Client: My target is a Peptidase M15A C-terminal domain-containing protein from Bacillota, possibly just one domain of it.

Target sequence: MALKNFTPDEFKCYCGCGLDVCEKLKGFAQNLRDYFGWPLVISSGARCPPVNRAEGGVPDSCHLTGEAFDGYFPGHMNEAVMQHMADFAVGQGIGVIRYPNQLFCHFQVYPRNSITY

Starting nanobody sequence: EVQLQASGGGLVQAGGSLRLSCAASGSDFIIVLAAWYRQSPGKERELVAKSYGITTIYADSVKGRFTISNDAAKNTVDLQMNSLKPEDTAVYYCNAKILLLDDPDETIRNVWGQGTQVTVSS

Predicted structure:
Amino acid sequence: MALKNFTPDEFKCYCGCGLDVCEKLKGFAQNLRDYFGWPLVISSGARCPPVNRAEGGVPDSCHLTGEAFDGYFPGHMNEAVMQHMADFAVGQGIGVIRYPNQLFCHFQVYPRNSITY
Amino acid sequence: EVQLQASGGGLVQAGGSLRLSCAASGSDFIIVLAAWYRQSPGKERELVAKSYGITTIYADSVKGRFTISNDAAKNTVDLQMNSLKPEDTAVYYCNAKILLLDDPDETIRNVWGQGTQVTVSS
Repeated sequence: MALKNFTPDEFKCYCGCGLDVCEKLKGFAQNLRDYFGWPLVISSGARCPPVNRAEGGVPDSCHLTGEAFDGYFPGHMNEAVMQHMADFAVGQGIGVIRYPNQLFCHFQVYPRNSITY
Repeated sequence: EVQLQASGGGLVQAGGSLRLSCAASGSDFIIVLAAWYRQSPGKERELVAKSYGITTIYADSVKGRFTISNDAAKNTVDLQMNSLKPEDTAVYYCNAKILLLDDPDETIRNVWGQGTQVTVSS
């Protein structure tokens, strides 16, 4: 899917293996960007097993199957914005984990609404 | 458009230090995420350090020895490598996510630099 504000490789695994994020989440990323009106940085997309281990991911992480991405809005992140991002995600049927100490959110296909310090 | 140029690699004795630099050049831009990766022969590319916002992530194998820093005045992303070990021998690649200031769509661009070789002798 061609997205208005993201390049084709932006969600792919860093190692170059070609593992990518699913279309549902790419659509969500564009919806999130459209709703807030700010550039959204995808700080982590798909992660193949070696990349997932290197980034400290859990063995059953949704990043392994392209069913998650992490993102943030440069210059805009605070706990209130993260709460608003979480509310938007849940309203779209997208799971979310807020990381207030790192000022980013994890988004996933499967339901979740939690905070990790 | 933005290009990344990595430099600062070389041969160093174990226990020594090197500073890698990644210079970003091109149209008006800001760096919104910076990272260093490395790849040894026969191994997959691995993350060394990543920085965005107030977040900095280091691979466990380099924590306490390597420091990533961003110098906006020089448009560089540096990796200070101390207490080097033979297992740090690799080609090091810099990576950045860039926001072009003159892009009306404000699309984030993912850019990779060429590798720079680091060799640590025992």

Where does the nanobody sit?

Consultant: Its CDR1 and CDR2 cover the target's V41 to S43 strand, Y72, P74 and Q102 to F104. CDR3 reaches the target's N-terminal loop, R33 and P39, while the framework meets the target's Y14, P50 and E55. Numbering is sequential along each chain, not by an antibody scheme.

None of these binders has been made or tested; all structures and binding effects are predictions. Each mutant is compared with the reference, the best design so far, and every replacement is in the binder.

Client: Does I108T, in CDR3, make the association less stable?

Consultant: No, predicted stability is about the same. I108 rests against the target's E10; threonine keeps that contact and adds a hydrogen bond to it. Framework R45 also picks up the target's C15. These additions bring no clear benefit, so the starting design remains the reference.

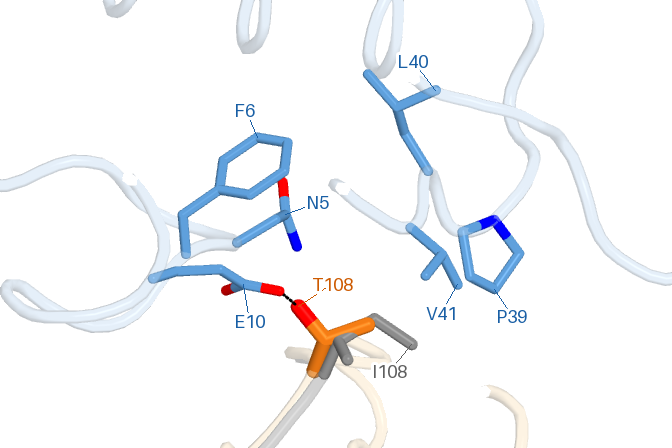
I108T near the target's F6, E10 and V41, with the old side chain gray, the new one orange and target residues blue. These views use one predicted model apiece and draw its polar contacts as dashes; the description keeps to bonds found in a majority of the models.

Client: Would you keep or drop the mutant with K50E in CDR2 and R109I in CDR3?

Consultant: Drop it; predicted binding suffers. K50 forms a salt bridge with the target's E55 and a hydrogen bond to its S43 backbone, whereas R109 only grazes the target's T7. The mutant has no reliable modelled position. Facing E55 with another negative charge is a plausible cause, but the replacements aren't separated.

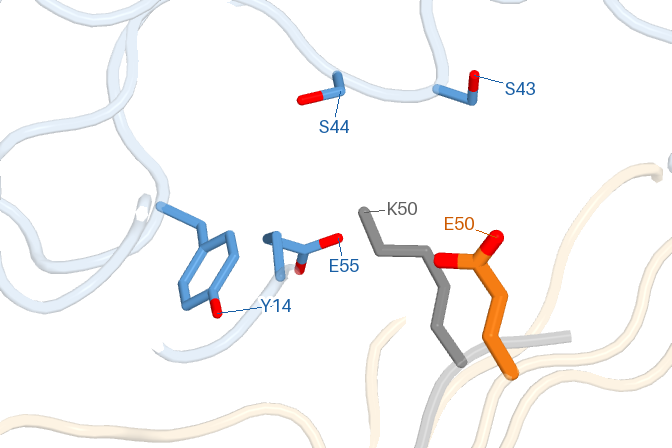
K50E beside the target's S43 and E55.

Client: Does T55S, in CDR2, weaken or strengthen the grip?

Consultant: Neither; the predicted grip is essentially unchanged. Threonine and serine both hydrogen-bond to the backbone of the target's Q102, so threonine's extra methyl seems to contribute little. The reference keeps T55.

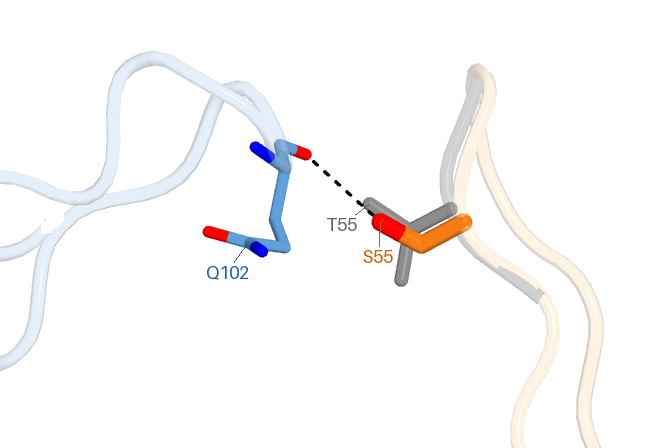
T55S beside the target's Q102.

Client: Choose a label for L33V in CDR1 with T107E in CDR3: beneficial, detrimental or neutral.

Consultant: Detrimental, as predicted, so neither is kept. L33 lies against the target's V41 and S43, and T107 against its N5 and F6. The mutant's placement is uncertain. Valine may fall short of the strand, or glutamate may fit poorly beside an aromatic ring; this pair can't tell us which.

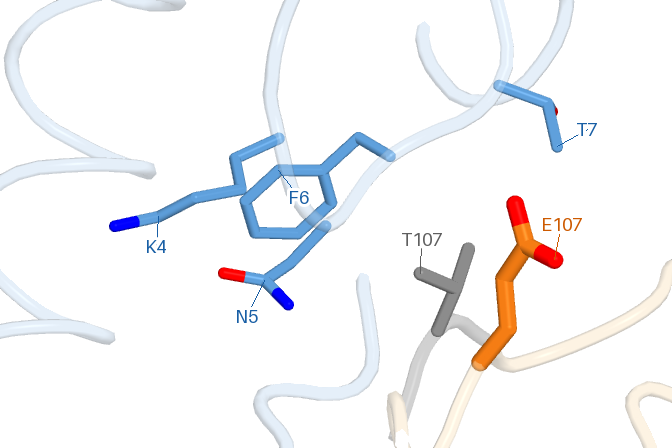
T107E beside the target's N5 and F6.

Client: Is complex formation favoured or disfavoured by Y52E, in CDR2?

Consultant: Disfavoured in the prediction, so tyrosine stays. Its ring sits against the target's S43, Y72 and F104, and with glutamate no dependable arrangement emerges. A smaller, charged side chain is probably a poor substitute on this largely aromatic patch.

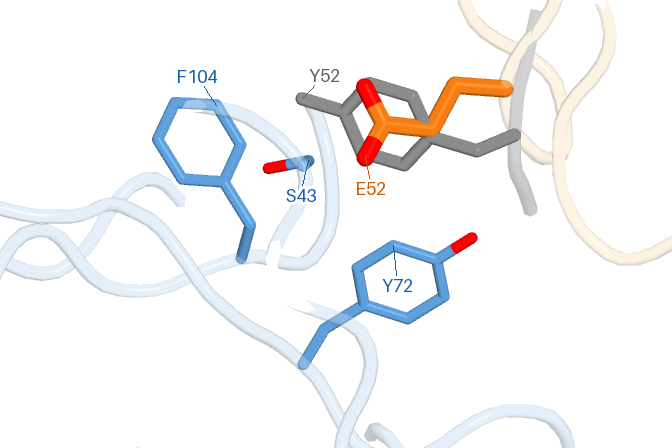
Y52E beside the target's S43, Y72 and F104.

Client: Categorise T55I with I57E, both in CDR2: affinity-enhancing, affinity-reducing or affinity-neutral.

Consultant: Predicted to be affinity-enhancing, and this becomes the reference. Position 55 trades its hydrogen bond for isoleucine packing against the target's Q102 and L103. I57 has no lasting contact, and E57 just brushes Q102. The binder's Y52 now hydrogen-bonds to the Q102 backbone, though both it and K50 lose interactions with the target's S43. Nonpolar contact with L103 could explain the gain, but the credit belongs to the pair.

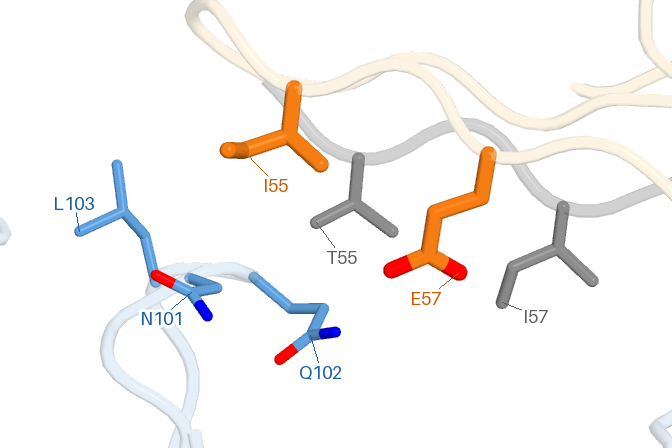
T55I and I57E beside the target's N101, Q102 and L103.

Client: Does I55Y with I108L make the association less stable?

Consultant: Yes, it is predicted to be far less stable, and both isoleucines stay. In this reference, I55 sits on the target's Q102 and L103, and I108 on its V41. The mutant can't be placed with confidence. Tyrosine may be too bulky, or leucine's different branching may spoil the fit.

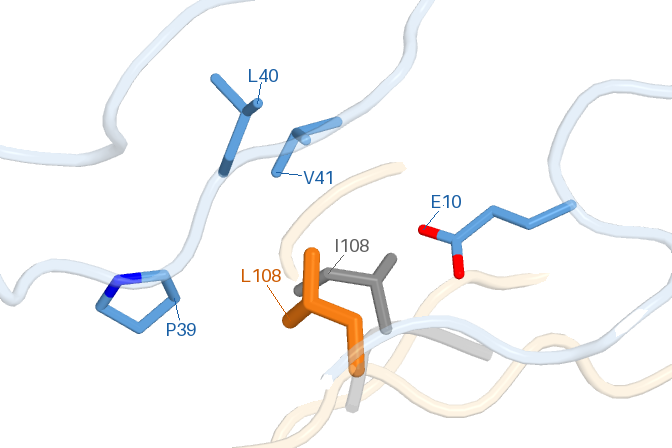
I108L near the target's E10, P39, L40 and V41.

Client: Would you keep or drop V32L, in CDR1?

Consultant: Drop it; binding is expected to suffer. V32 nestles against the target's V41 and P74, and its backbone hydrogen-bonds to the target's Y72. Leucine leaves the binding position unresolved. It is also hydrophobic, so I suspect the space is too snug for a longer side chain.

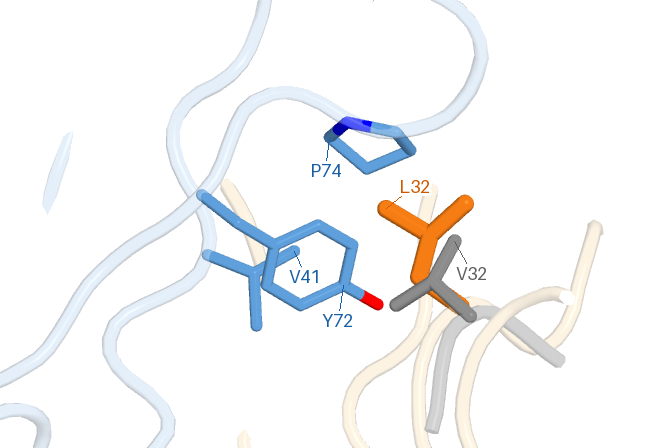
V32L beside the target's V41, Y72 and P74.

Client: Does L33V on its own weaken or strengthen the grip?

Consultant: It greatly weakens the predicted grip, so L33 stays. Leucine now rests on the target's S43, and with valine no trustworthy complex appears. The shorter side chain may not reach the strand, or may support CDR1 less well. This replacement could therefore account for the earlier loss with T107E, although the reference differs.

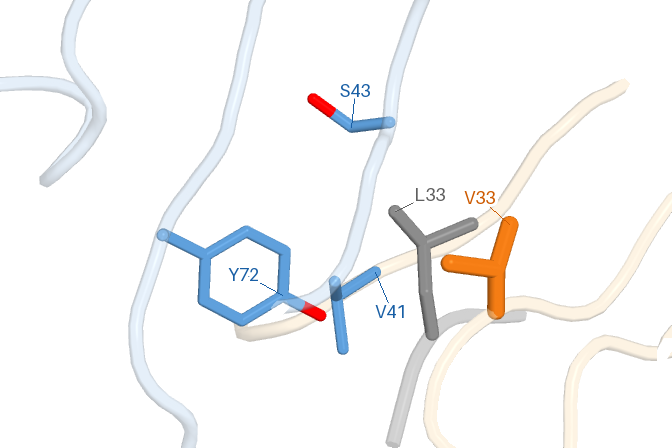
L33V near the target's V41, S43 and Y72.

Client: Which label fits L33P?

Consultant: Strongly detrimental in the prediction, and discarded. Again the leucine that meets the target's S43 is removed, and the binder's placement becomes doubtful. Like valine, proline has less reach. It also restricts the backbone, which could disturb the neighbouring V32.

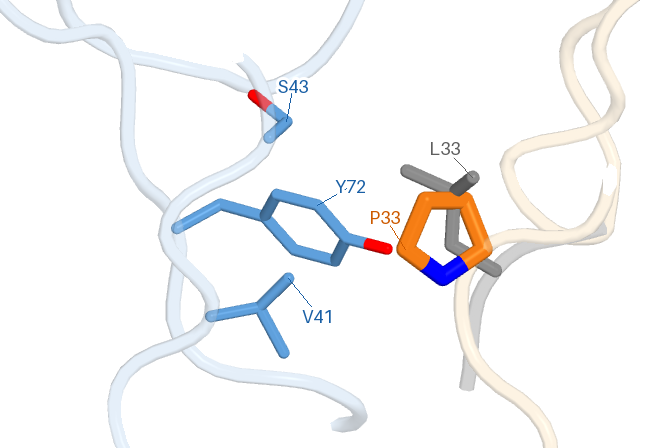
L33P near the target's V41, S43 and Y72.

Client: Is complex formation favoured or disfavoured by K97W with T107I, both in CDR3?

Consultant: Heavily disfavoured, as modelled, so the reference stands. K97 hydrogen-bonds to the backbone of the target's I42 and lies along its S43, while T107 meets its N5 and F6. There is no credible structure for the mutant. A rigid tryptophan would struggle to mimic lysine's slender chain and amino tip, but the pair doesn't isolate either replacement.

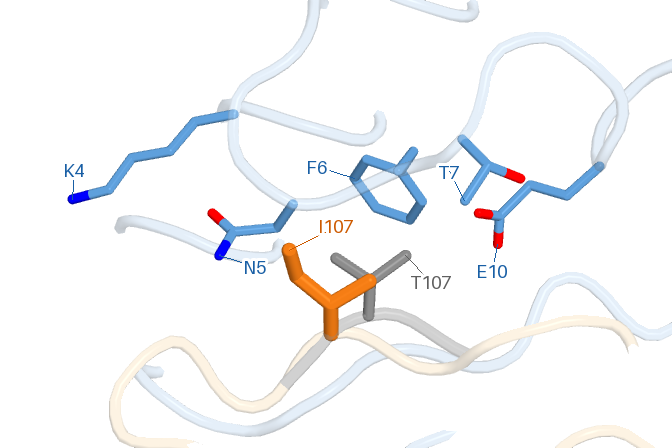
T107I beside the target's N5 and F6.

Client: How would you categorise K97M alone?

Consultant: Predicted to be affinity-reducing, so lysine stays. Methionine is similarly long and flexible, but cannot donate a hydrogen bond to the target's I42 backbone. Its contacts can't be read reliably. Still, both mutants lacking K97 fare worse, which suggests that the charged tip matters.

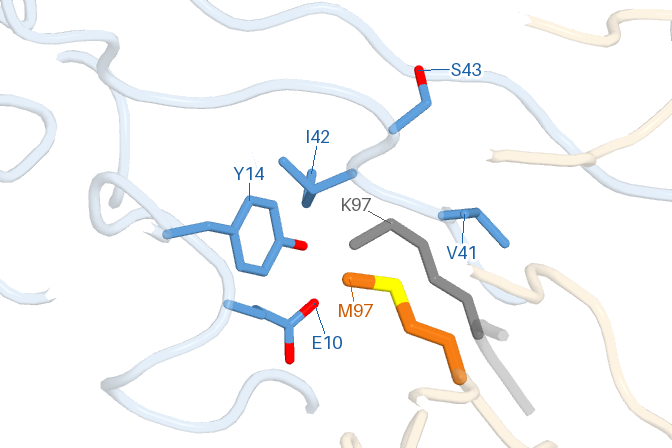
K97M near the target's E10, Y14, I42 and S43.

Client: Does G53E in CDR2 with D105E in CDR3 make the association less stable?

Consultant: No, predicted association becomes more stable, and both enter the reference. G53 has no persistent contact, whereas E53 lies against the target's Y72, P74 and L103 and hydrogen-bonds to its G75 backbone. E105 keeps the backbone hydrogen bonds that D105 makes to the target's N5 and R33, and adds packing and a salt bridge with its K4. Both replacements extend the binder's reach, so either or both may be responsible.

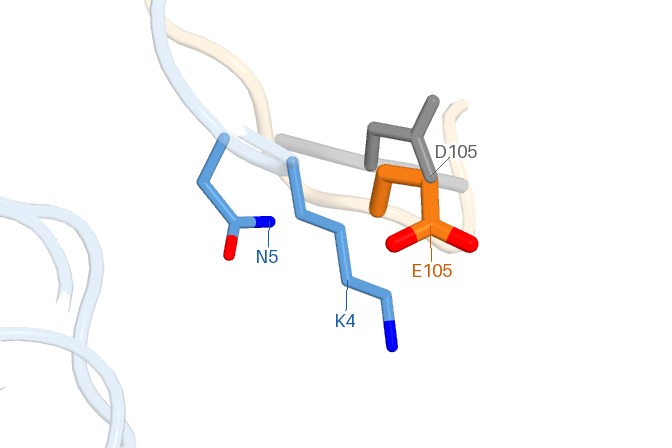
D105E beside the target's K4 and N5.

Client: Would you keep or drop E53V with E57V?

Consultant: Drop it; predicted binding suffers badly. The binder's E53 spans the target's Y72, P74, G75 and L103, while E57 only skims its Q102. With the valines, the model finds no convincing placement. Valine lacks the length and carboxylate needed to bond to the G75 backbone, making position 53 the likelier cause, though that isn't established.

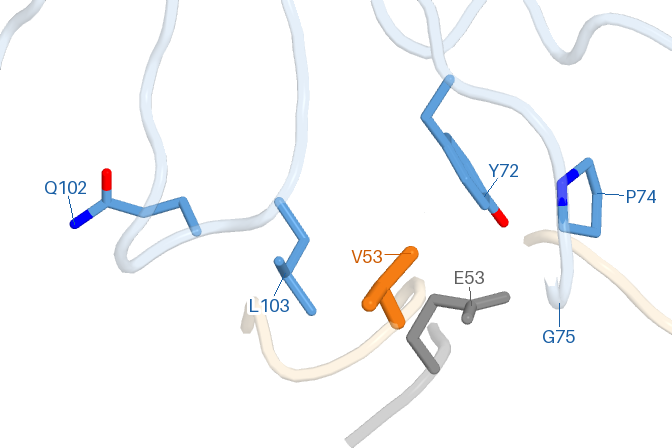
E53V beside the target's Y72, P74, G75 and L103.

Client: Does V32I with K50N weaken or strengthen the grip?

Consultant: It weakens the modelled grip greatly, and neither is retained. I32 still touches the target's P74, but loses valine's contact with V41 and the backbone hydrogen bond to Y72. K50 only lightly touches the target's S43 and E55 here, and N50 holds no steady contact. The binder's E105 also stops packing against the target's K4. Crowding at position 32 would fit the V32L result, but losing the positive charge may contribute.

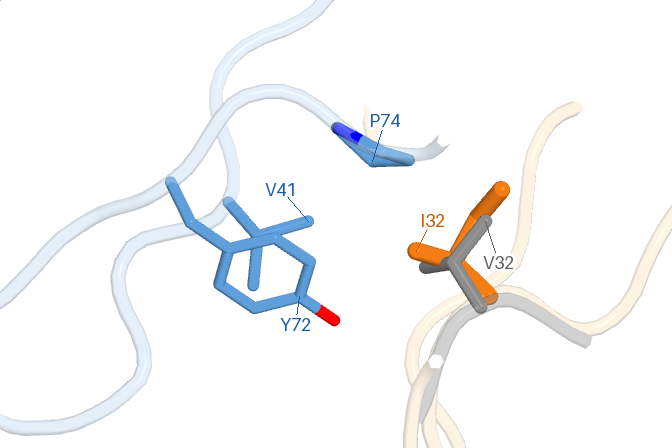
V32I beside the target's V41, Y72 and P74.

Client: Give me a label for V32F with Y52I.

Consultant: Strongly detrimental, by prediction, so the reference is unchanged. V32 fits against the target's V41 and P74, while Y52 leans on its Y72 and hydrogen-bonds to its Q102 backbone. How the mutant would sit is unclear. Phenylalanine may overfill the first space, and isoleucine lacks tyrosine's ring and hydroxyl. Both ideas agree with the earlier losses at these positions.

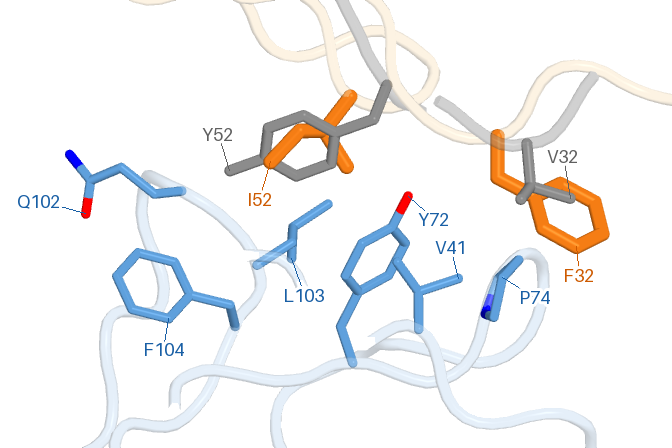
V32F and Y52I near the target's V41, Y72, P74 and Q102.

Client: Is complex formation favoured or disfavoured by R109H?

Consultant: Neither; predicted formation is about the same, and R109 stays. Arginine has no regular partner in this reference, and histidine makes only glancing contact with the target's T7. The binder's E105 loses its packing on the target's K4 at no evident cost. Position 109 appears peripheral.

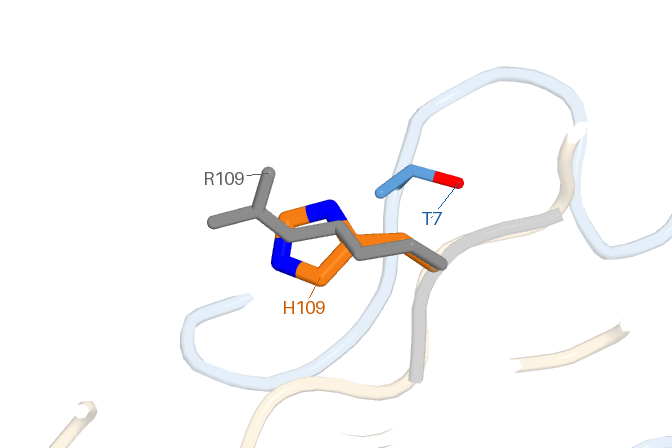
R109H beside the target's T7.

Client: How would you categorise T107I alone?

Consultant: Predicted to be affinity-enhancing, so it joins the reference. Isoleucine touches the target's N5 and F6 just as threonine does, and its larger nonpolar surface may suit F6 better. Framework E44 gains a salt bridge with the target's R53. However, the binder's E105 loses its salt bridge to K4 and backbone bond to R33, and its I108 leaves the target's P39, so the contacts don't fully explain the gain. The result points to K97W as the trouble in the earlier pair, though the reference has since changed.

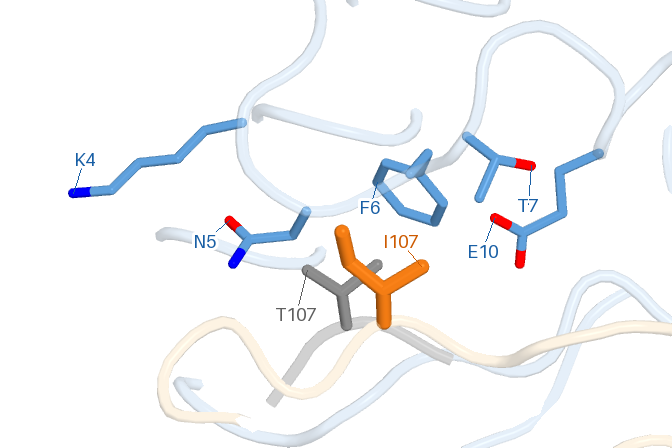
T107I near the target's N5, F6 and T7.

Client: Which design is best overall?

Consultant: That last mutant, carrying G53E, T55I, I57E, D105E and T107I. It is predicted to bind far better than the start, with a confidently modelled interface.

Final sequence: EVQLQASGGGLVQAGGSLRLSCAASGSDFIIVLAAWYRQSPGKERELVAKSYEIITEYADSVKGRFTISNDAAKNTVDLQMNSLKPEDTAVYYCNAKILLLDDPEEIIRNVWGQGTQVTVSS

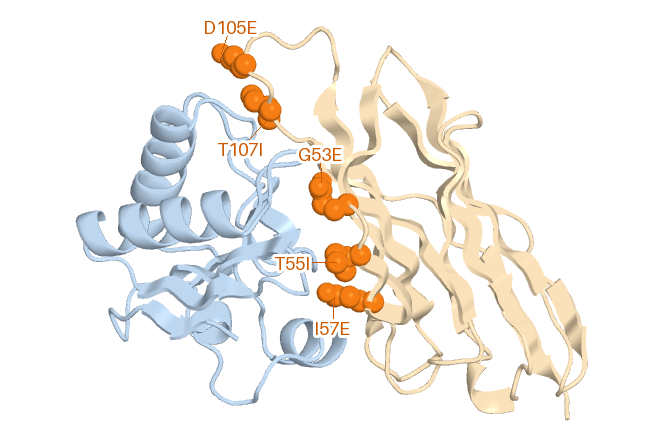
The whole final complex, with the target pale blue, the binder pale orange and side chains that differ from the start as orange spheres.

Client: What does this target want from a binder?

Consultant: Around the target's central strand and Y72, the predictions favour a close fit: a compact valine at binder position 32, tyrosine at 52, and lysine at 97 to bond to the target's I42 backbone. They also favour leucine at 33, although it has no clear contact in the final model and may partly support the loop.

They favour isoleucine at binder positions 55, 107 and 108, against the target's L103, F6 and V41 respectively. Glutamate at 53, reaching the target's G75 backbone, and glutamates at 57 and 105 belong to the best design, but these and I55 are supported only in pairs, as is I108 over leucine. Complementary charges complete the modelled interface, with the binder's K50, E44 and E106 facing the target's E55, R53 and R33.

The predictions argue against enlarging binder position 32, shortening 33, or removing the ring at 52 or the amino group at 97. Less certainly, they discourage giving up K50 or E53, or putting a bulky ring at 55. An extra hydrogen bond alone, as with I108T, need not improve predicted binding.